# Fitting a nanobody to a helical face of a DUF2894 protein

The nanobody covered two neighbouring, largely helical stretches of a DUF2894 domain-containing protein from Lysobacter pythonis, where a hydrophobic patch lay beside a row of glutamates.

Target sequence: MAVDPPGPTSQLLAALRGEMVRKVERTGNPRKAGKARTVALGHDRQALRNELTEIARQADLADEGSQRMARRRMVRAMLLWEFGPELREHAEWRPMLEAITQALEGSPLHLAAFSLLIDKLRKQD

Starting nanobody: QVQLVESGGGLVQAGGSLRLSCAASGSIFSSNSTGWYRQAPGKQRELVAAILRRGFILYADSVKGRFTLSRDNAKNTVYLQMNSLKPEDTAVYYCNVRVGRRYWGQGTQVTVSS

This is the structural model for those sequences.
């Protein structure tokens, strides 16, 4: 069985989902999980791509602080896209965003995925 | 048009339990973000518990282990089971759903006495 390697966005989204499992409870209702169909995700994915592209274009690749800011903004965009804007209304939203960003930055694999993503988004038009 | 009706609030002693219900005027909970928020006098409205996309349930840290959010899609109803209640849980509780824009119920008062 051949499975193509995931692109950097998909890799980072999977990592974000893993971090969220550690911080939140998942519904245990299989009927809800098995019957939910995402009808509009293809449409919503373009919106995420557009936001990530803007972040990538604003990043100063010679400045580590700018790159850190870009990664945090990308994590924010991906979390809100994946889980919905209500996530921001959690009282611990800002610490949660920082903790997830730090967890991804602490992994050479995910840090490389951010760099690859920024490069890809800056090359496309 | 979405209409939400909360019920189940009341006065209860600390350590007690209440179950809040939120009934909707349509089959809207199965695929939409929904949850409970609360507002105490002089404070901002805060998230208590919500079902996010992909079925994740987010709880405020102050209620984890004591409150349980559930959804019954057949009855078009969302529940908040509130156990081990504390005086600081005293607030007006609102249910909410996002169907394009956000819709709110009128609120139900929960008062926890010591």
């Amino acid at each position: 069985m051949a499975v193509d390697p995931p692109g950097p966005t998909s890799q980072l989204l999977a990592a974000l989902r893993g971090e969220m499992v550690r911080k939140v409870e998942r519904t245990g209702n299989p009927r809800k999980a098995g019957k939910a169909r995402t009808v509009a995700l293809g449409h919503d994915r373009q919106a995420l791509r557009n936001e990530l592209t803007e972040i990538a274009r604003q990043a100063d690749l010679a400045d580590e602080g700018s790159q850190r800011m870009a990664r945090r903004r990308m994590v924010r965009a991906m979390l809100l896209w994946e889980f919905g804007p209500e996530l921001r209304e959690h009282a611990e939203w800002r610490p949660m965003l920082e903790a997830i960003t730090q967890a991804l930055e602490g992994s050479p694999l995910h840090l490389a995925a951010f760099s690859l993503l920024i490069d890809k988004l800056r090359k496309q038009d | 048009q979405v209409q939400l009706v909360e019920s189940g609030g009341g006065l209860v002693q600390a350590g007690g339990s209440l179950r809040l219900s939120c009934a909707a005027s349509g089959s809207i909970f199965s695929s939409n973000s929904t949850g409970w928020y609360r507002q105490a006098p002089g404070k901002q409205r805060e998230l208590v518990a919500a079902i996010l996309r992909r079925g994740f349930i987010l709880y405020a840290d102050s209620v984890k282990g004591r409150f349980t959010l559930s959804r019954d899609n057949a009855k078009n109803t969302v529940y908040l089971q509130m156990n081990s209640l504390k005086p600081e849980d005293t607030a007006v509780y609102y249910c909410n759903v996002r169907v394009g824009r956000r819709y709110w119920g009128q609120g139900t008062q929960v008062t926890v006495s010591s």

Every structure and effect described here came from computational prediction, not measurement. Numbering is sequential along each chain, not by an antibody scheme.

At the start, the binder's CDR2 lay across target Met20, Val24, Phe83 and Leu87. CDR3 reached target Glu86 and Glu89, and the binder's framework residues Tyr37 and Leu47 also met Glu89. Each candidate mutated the best nanobody so far, the parent, and was compared with it.

## Arg54 to His and Phe56 to Leu

In CDR2, Arg54 formed a salt bridge with target Glu82 but sat near the like-charged target Arg17. Phe56 rested against target Met20, Val21, Val24, Arg26 and Phe83. With histidine and leucine in their places, predicted affinity was essentially unchanged, and the parent stayed. His54 hydrogen-bonded to Glu82 and Leu56 retained Met20, Val24 and Phe83, so each seemed to fill its predecessor's role.

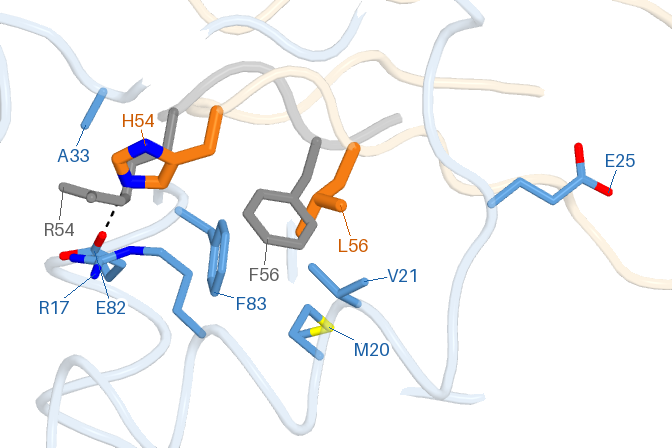
Arg54 to His and Phe56 to Leu, with old side chains gray, new ones orange, and target residues including Met20, Glu82 and Phe83 blue. Dashes in these pictures mark polar contacts in a single prediction; the text counts only contacts that most of the models share.

## Arg54 to Gln and Arg98 to Phe

These mutations replaced two salt-bridging residues: Arg54, paired with target Glu82, and CDR3's Arg98, paired with target Glu86. The candidate was far less likely to bind, by the model, and could not be placed reliably. Losing two positive charges opposite an acidic surface was a plausible cause.

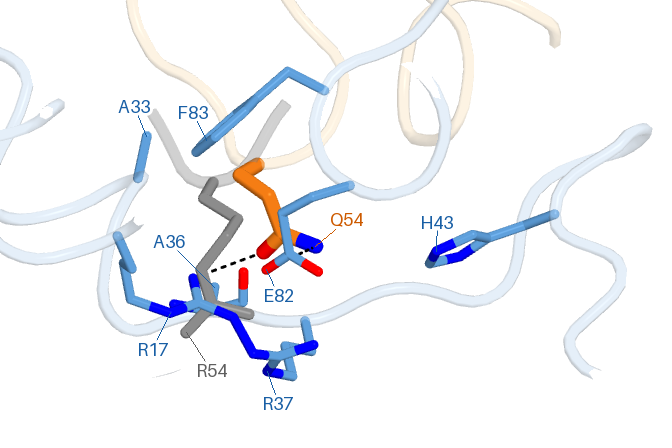
Arg54 to Gln, with target Arg17, Glu82 and Phe83.

## Ser33 to Asp and Arg102 to Leu

Ser33 in CDR1 only grazed target Glu86, while Arg102 in CDR3 formed a salt bridge with target Glu89. Predicted affinity fell sharply for the double mutant, and no dependable pose emerged. Adding an acid and removing a base probably both worked against the glutamates.

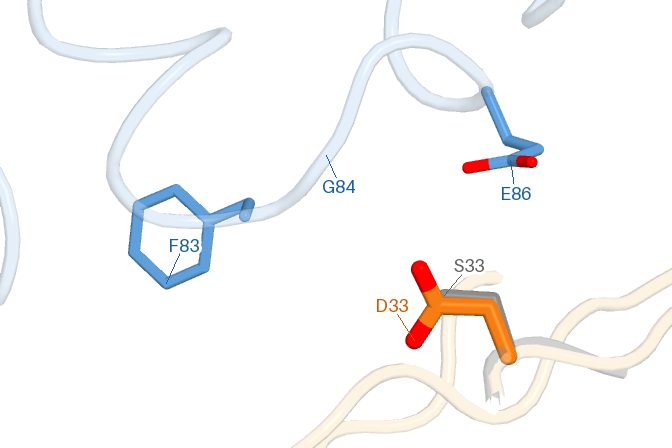
Ser33 to Asp, overlaid on the parent's pose beside target Phe83, Gly84 and Glu86.

## Arg98 to His

Arg98, which lay against target Glu86 as well as pairing with its charge, became histidine. Predicted affinity decreased. His98 touched target Pro85 instead, and although binder Ser33 gained a hydrogen bond to Glu86, this apparently did not replace the salt bridge.

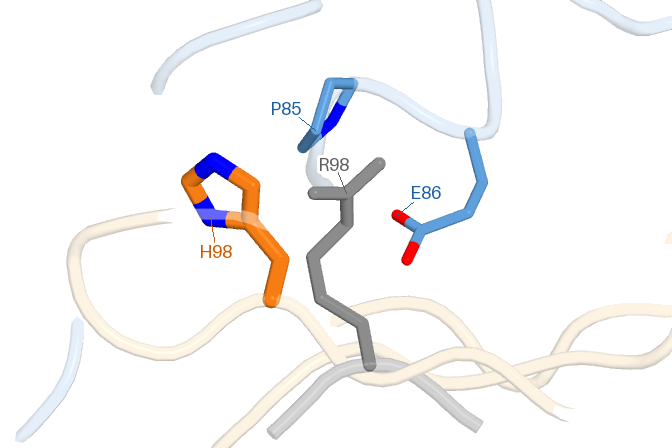
Arg98 to His, with target Pro85 and Glu86.

## Arg98 to Lys

Lysine preserved the positive charge that Arg98 presented to target Glu86. The model found binding much less likely and gave no convincing placement. Charge alone seemed insufficient; arginine's longer reach and flat, hydrogen-bonding guanidinium group may have mattered.

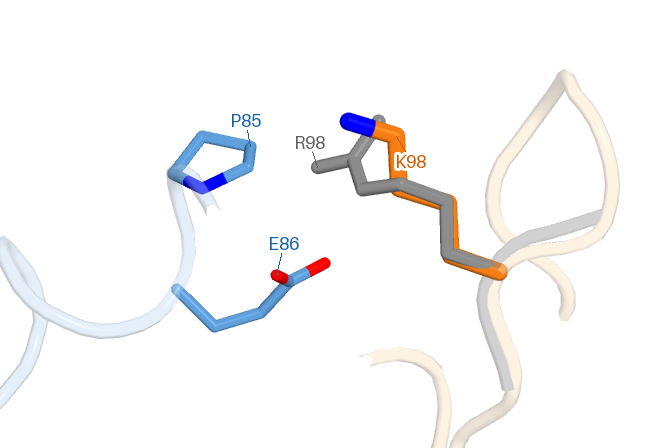
Arg98 to Lys, overlaid on the parent's pose near target Pro85 and Glu86.

## Arg53 to Ser and Arg98 to Tyr

Arg53 in CDR2 hydrogen-bonded to the backbone of target Trp81 and lay against target Phe83, sharing a main-chain hydrogen bond with it. It became serine, while Arg98, the partner of target Glu86, became tyrosine. A large decrease in predicted affinity followed, leaving the pose uncertain. Either lost arginine could have been responsible.

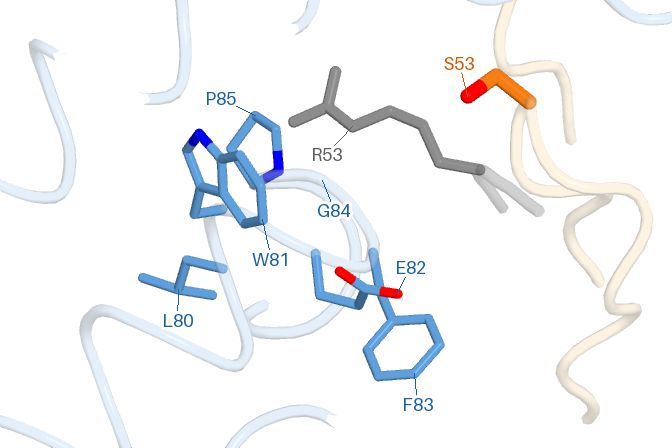
Arg53 to Ser, overlaid on the parent's pose with target Leu80 through Pro85.

## Arg102 to Gly

Glycine removed the side chain through which Arg102 paired with target Glu89. This candidate was less likely to bind, by the model. Without a trustworthy pose, the missing salt bridge and a more flexible CDR3 were both possible explanations.

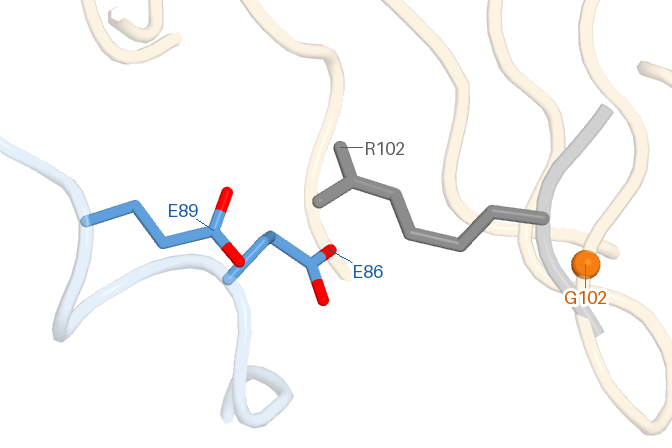
Arg102 to Gly, with target Glu86 and Glu89.

## Arg102 to Phe

Phenylalanine put an uncharged ring where Arg102 had met target Glu89. Predicted affinity dropped steeply, and the binder found no settled position. Bulk was apparently no substitute for charge beside a carboxylate.

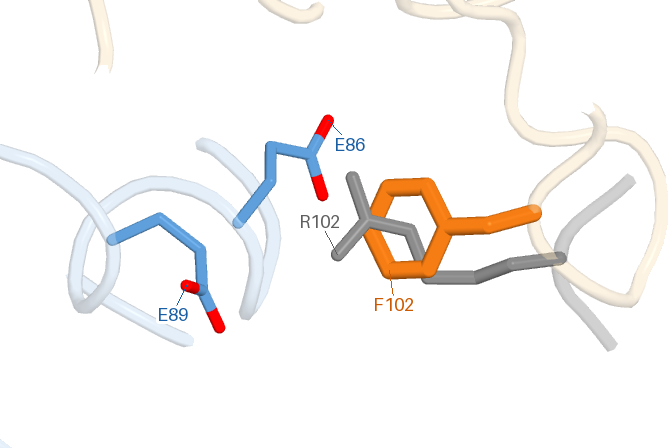
Arg102 to Phe, with target Glu86 and Glu89.

## Arg98 to Phe

The same ring replaced Arg98 opposite target Glu86, this time as a single mutation. Binding became far less likely in the model, with no reliable pose. The mutation sufficed to explain the earlier loss alongside Gln54, leaving the glutamine's own effect unknown.

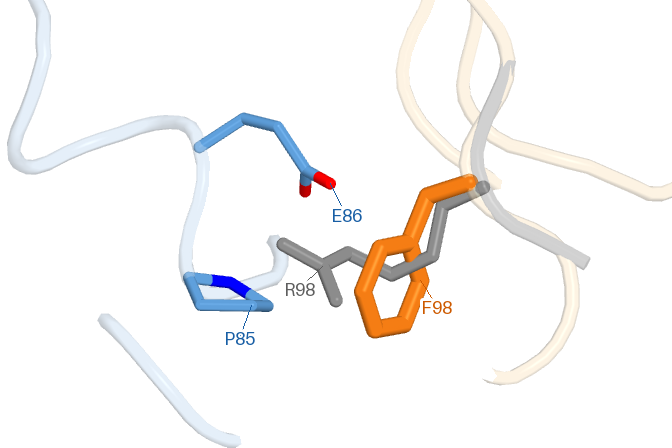
Arg98 to Phe, overlaid on the parent's pose near target Pro85 and Glu86.

## Phe56 to Leu

Phe56, on the hydrophobic patch around target Met20, Val24 and Phe83, became leucine with Arg54 left intact. Predicted affinity increased, and this candidate became the parent. Leu56 kept those contacts while giving up target Val21 and Arg26. Binder Leu52 now reached target Glu86 and Leu87, and binder Arg54 met Phe83, suggesting that a smaller residue let CDR2 settle better. In the first candidate, His54 had apparently offset this gain.

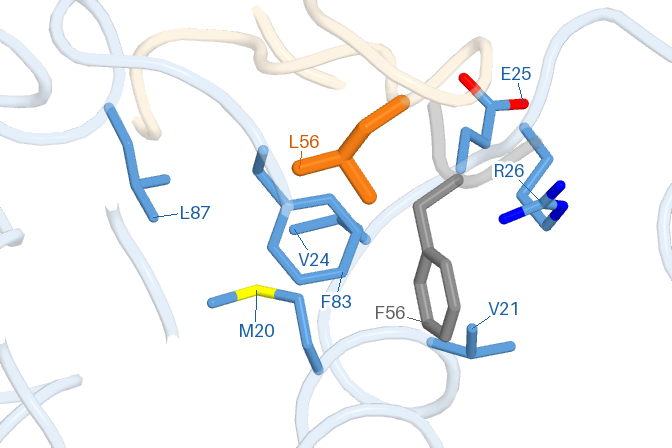
Phe56 to Leu, with target Met20, Val24, Phe83 and Leu87.

## Arg102 to Lys

In the Leu56 parent, lysine replaced Arg102, keeping a positive partner for target Glu89. The model judged binding less likely. Lys102 still formed the salt bridge, so the contacts did not readily explain the decrease; arginine's geometry may simply have fitted better.

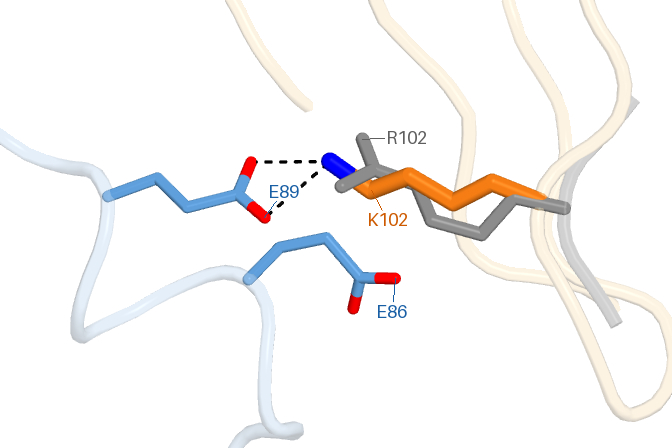
Arg102 to Lys near target Glu86 and Glu89, with the parent overlaid on the candidate's pose.

## Arg54 to Asn and Leu56 to Ala

Arg54 still paired with target Glu82 near target Arg17, and Leu56 touched target Met20, Val24 and Phe83. Shortening them to asparagine and alanine made binding more likely, by the model, and both mutations were carried forward. Asn54 hydrogen-bonded to Glu82, Ala56 kept Val24 and Phe83, and binder Arg53 gained contact with target Gly84. Relief of repulsion from Arg17 or a closer-fitting loop could have helped, but neither mutation was tested alone.

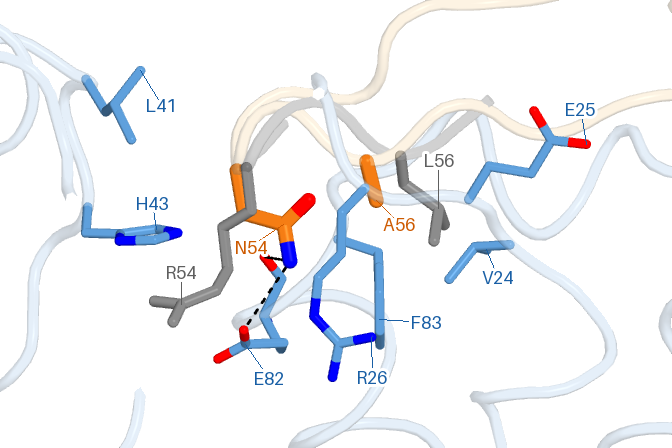
Arg54 to Asn and Leu56 to Ala, with target Val24, Glu82 and Phe83.

## Leu52 to Phe and Asn54 to Ser

Leu52 sat against target Phe83 and Glu86, while Asn54 hydrogen-bonded to target Glu82. Enlarging the first and shortening the second greatly decreased predicted affinity. No credible pose remained to distinguish crowding by the ring from loss of the hydrogen bond.

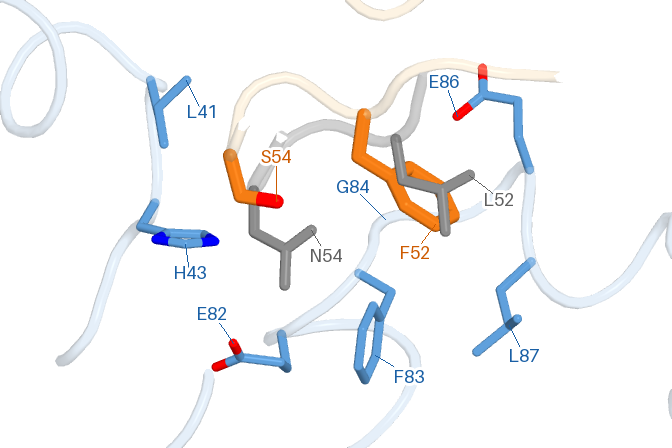
Leu52 to Phe and Asn54 to Ser, overlaid on the parent's pose with target Glu82, Phe83 and Glu86.

## Asn54 to Ser

Here only Asn54, in contact with target Glu82 and Phe83, became serine. The candidate was far less likely to bind, by the model, and its placement was unresolved. Serine was perhaps too short to reach Glu82. The preceding loss therefore said little about Phe52.

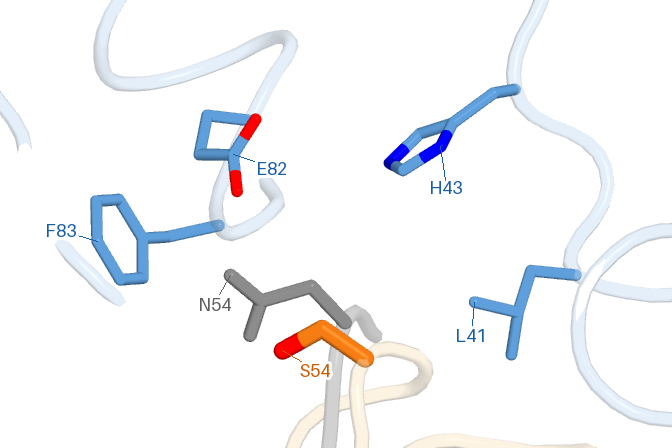
Asn54 to Ser, overlaid on the parent's pose near target His43, Glu82 and Phe83.

## Asn54 to Phe

An aromatic ring replaced the amide of Asn54 beside target Glu82. Predicted affinity decreased substantially. Phe54 leaned on target Arg37 and Glu82 but made no hydrogen bond to the latter, suggesting that this position needed a polar interaction as well as contact.

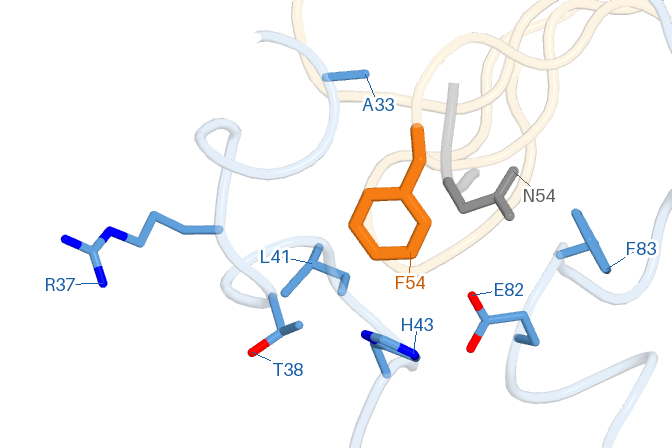
Asn54 to Phe, with target Arg37, Glu82 and Phe83.

## Gly55 to Met and Ala56 to Leu

Gly55 in CDR2 lightly brushed target Glu25 and Thr27, and Ala56 touched target Val24 and Phe83. With methionine and leucine there, modelled binding was much less likely. Met55 made only marginal contact, and Leu56 exchanged Val24 for target Met20. Because leucine had been tolerated earlier, suspicion fell on losing glycine's backbone freedom, though that change was not isolated.

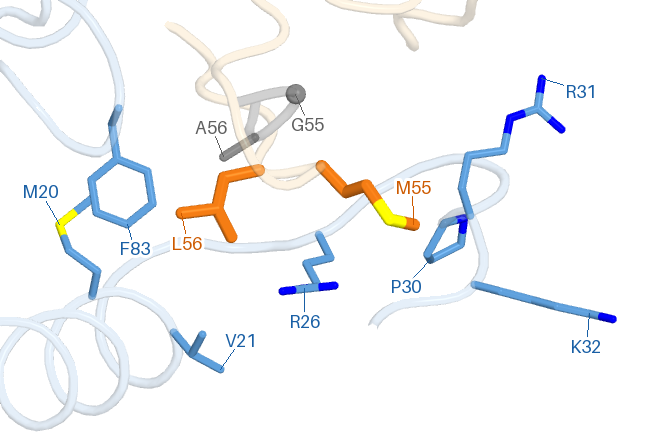
Gly55 to Met and Ala56 to Leu, with target Met20, Arg26 and Phe83.

## Ser31 to Asp and Ser33 to Asn

In CDR1, Ser31 had no consistent target contact and Ser33 scarcely reached target Glu86. Mutating both lowered predicted affinity by a wide margin. Asn33 hydrogen-bonded to Glu86 and the backbone of target Phe83, but binder Asn54 no longer rested on target Glu82 or Phe83. That shift, or the added negative charge, may have outweighed the new bonds.

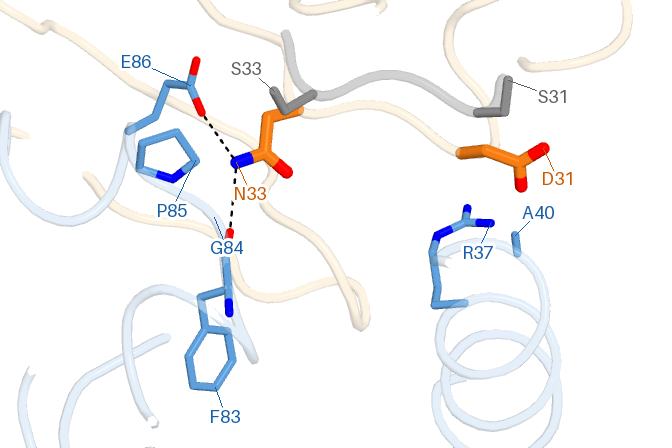
Ser31 to Asp and Ser33 to Asn, with target Phe83 through Glu86.

## Leu58 to Gly

Leu58 in CDR2, nestled against target Val24, Leu87 and His90, became glycine. By the model, this candidate was less likely to bind. The nanobody adopted a different pose, with Gly58 just skimming target Pro108 and Leu109, so the leucine had probably helped hold the original orientation.

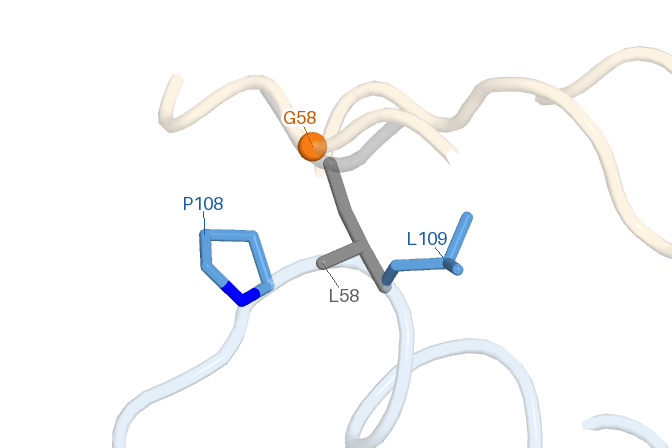
Leu58 to Gly near target Pro108 and Leu109, with the parent overlaid on the candidate's pose.

## The resulting nanobody

The best design differed from the start by Arg54 to Asn and Phe56 to Ala. Its predicted affinity was far higher, although the modelled interface was only moderately confident.

Final nanobody: QVQLVESGGGLVQAGGSLRLSCAASGSIFSSNSTGWYRQAPGKQRELVAAILRNGAILYADSVKGRFTLSRDNAKNTVYLQMNSLKPEDTAVYYCNVRVGRRYWGQGTQVTVSS

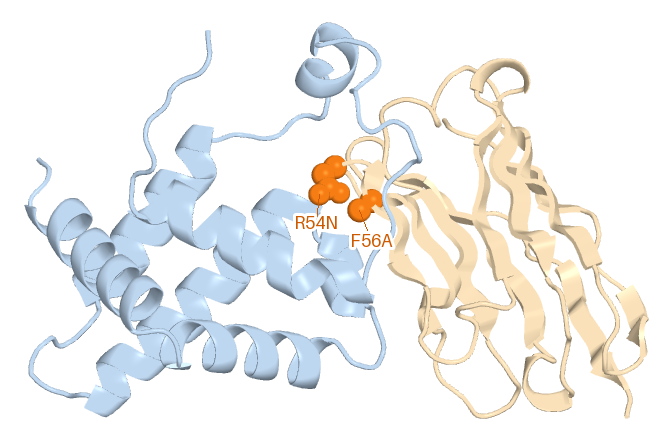
The whole final complex, with the target pale blue, the binder pale orange, and binder Asn54 and Ala56 as orange spheres.

## What this target wanted

The predictions favored arginines at binder positions 98 and 102, facing target Glu86 and Glu89; even lysine fell short. In CDR2, they favored a polar residue at 54 able to reach target Glu82, and a side chain smaller than phenylalanine at 56 against target Val24 and Phe83, with asparagine and alanine the best pair tried. Hydrophobic Leu58 appeared to steady the pose.

Binder Leu52, Arg53 and Gly55 seemed worth keeping, though they were changed only in pairs. Binder Tyr37 and Leu47 on target Glu89, and the main-chain bond from binder Ile57 to target Glu25, supported the interface but went untested. The predictions argued against replacing either CDR3 arginine at 98 or 102, putting serine or phenylalanine at 54, stripping the side chain from 58, or using the combinations that added aspartate to CDR1.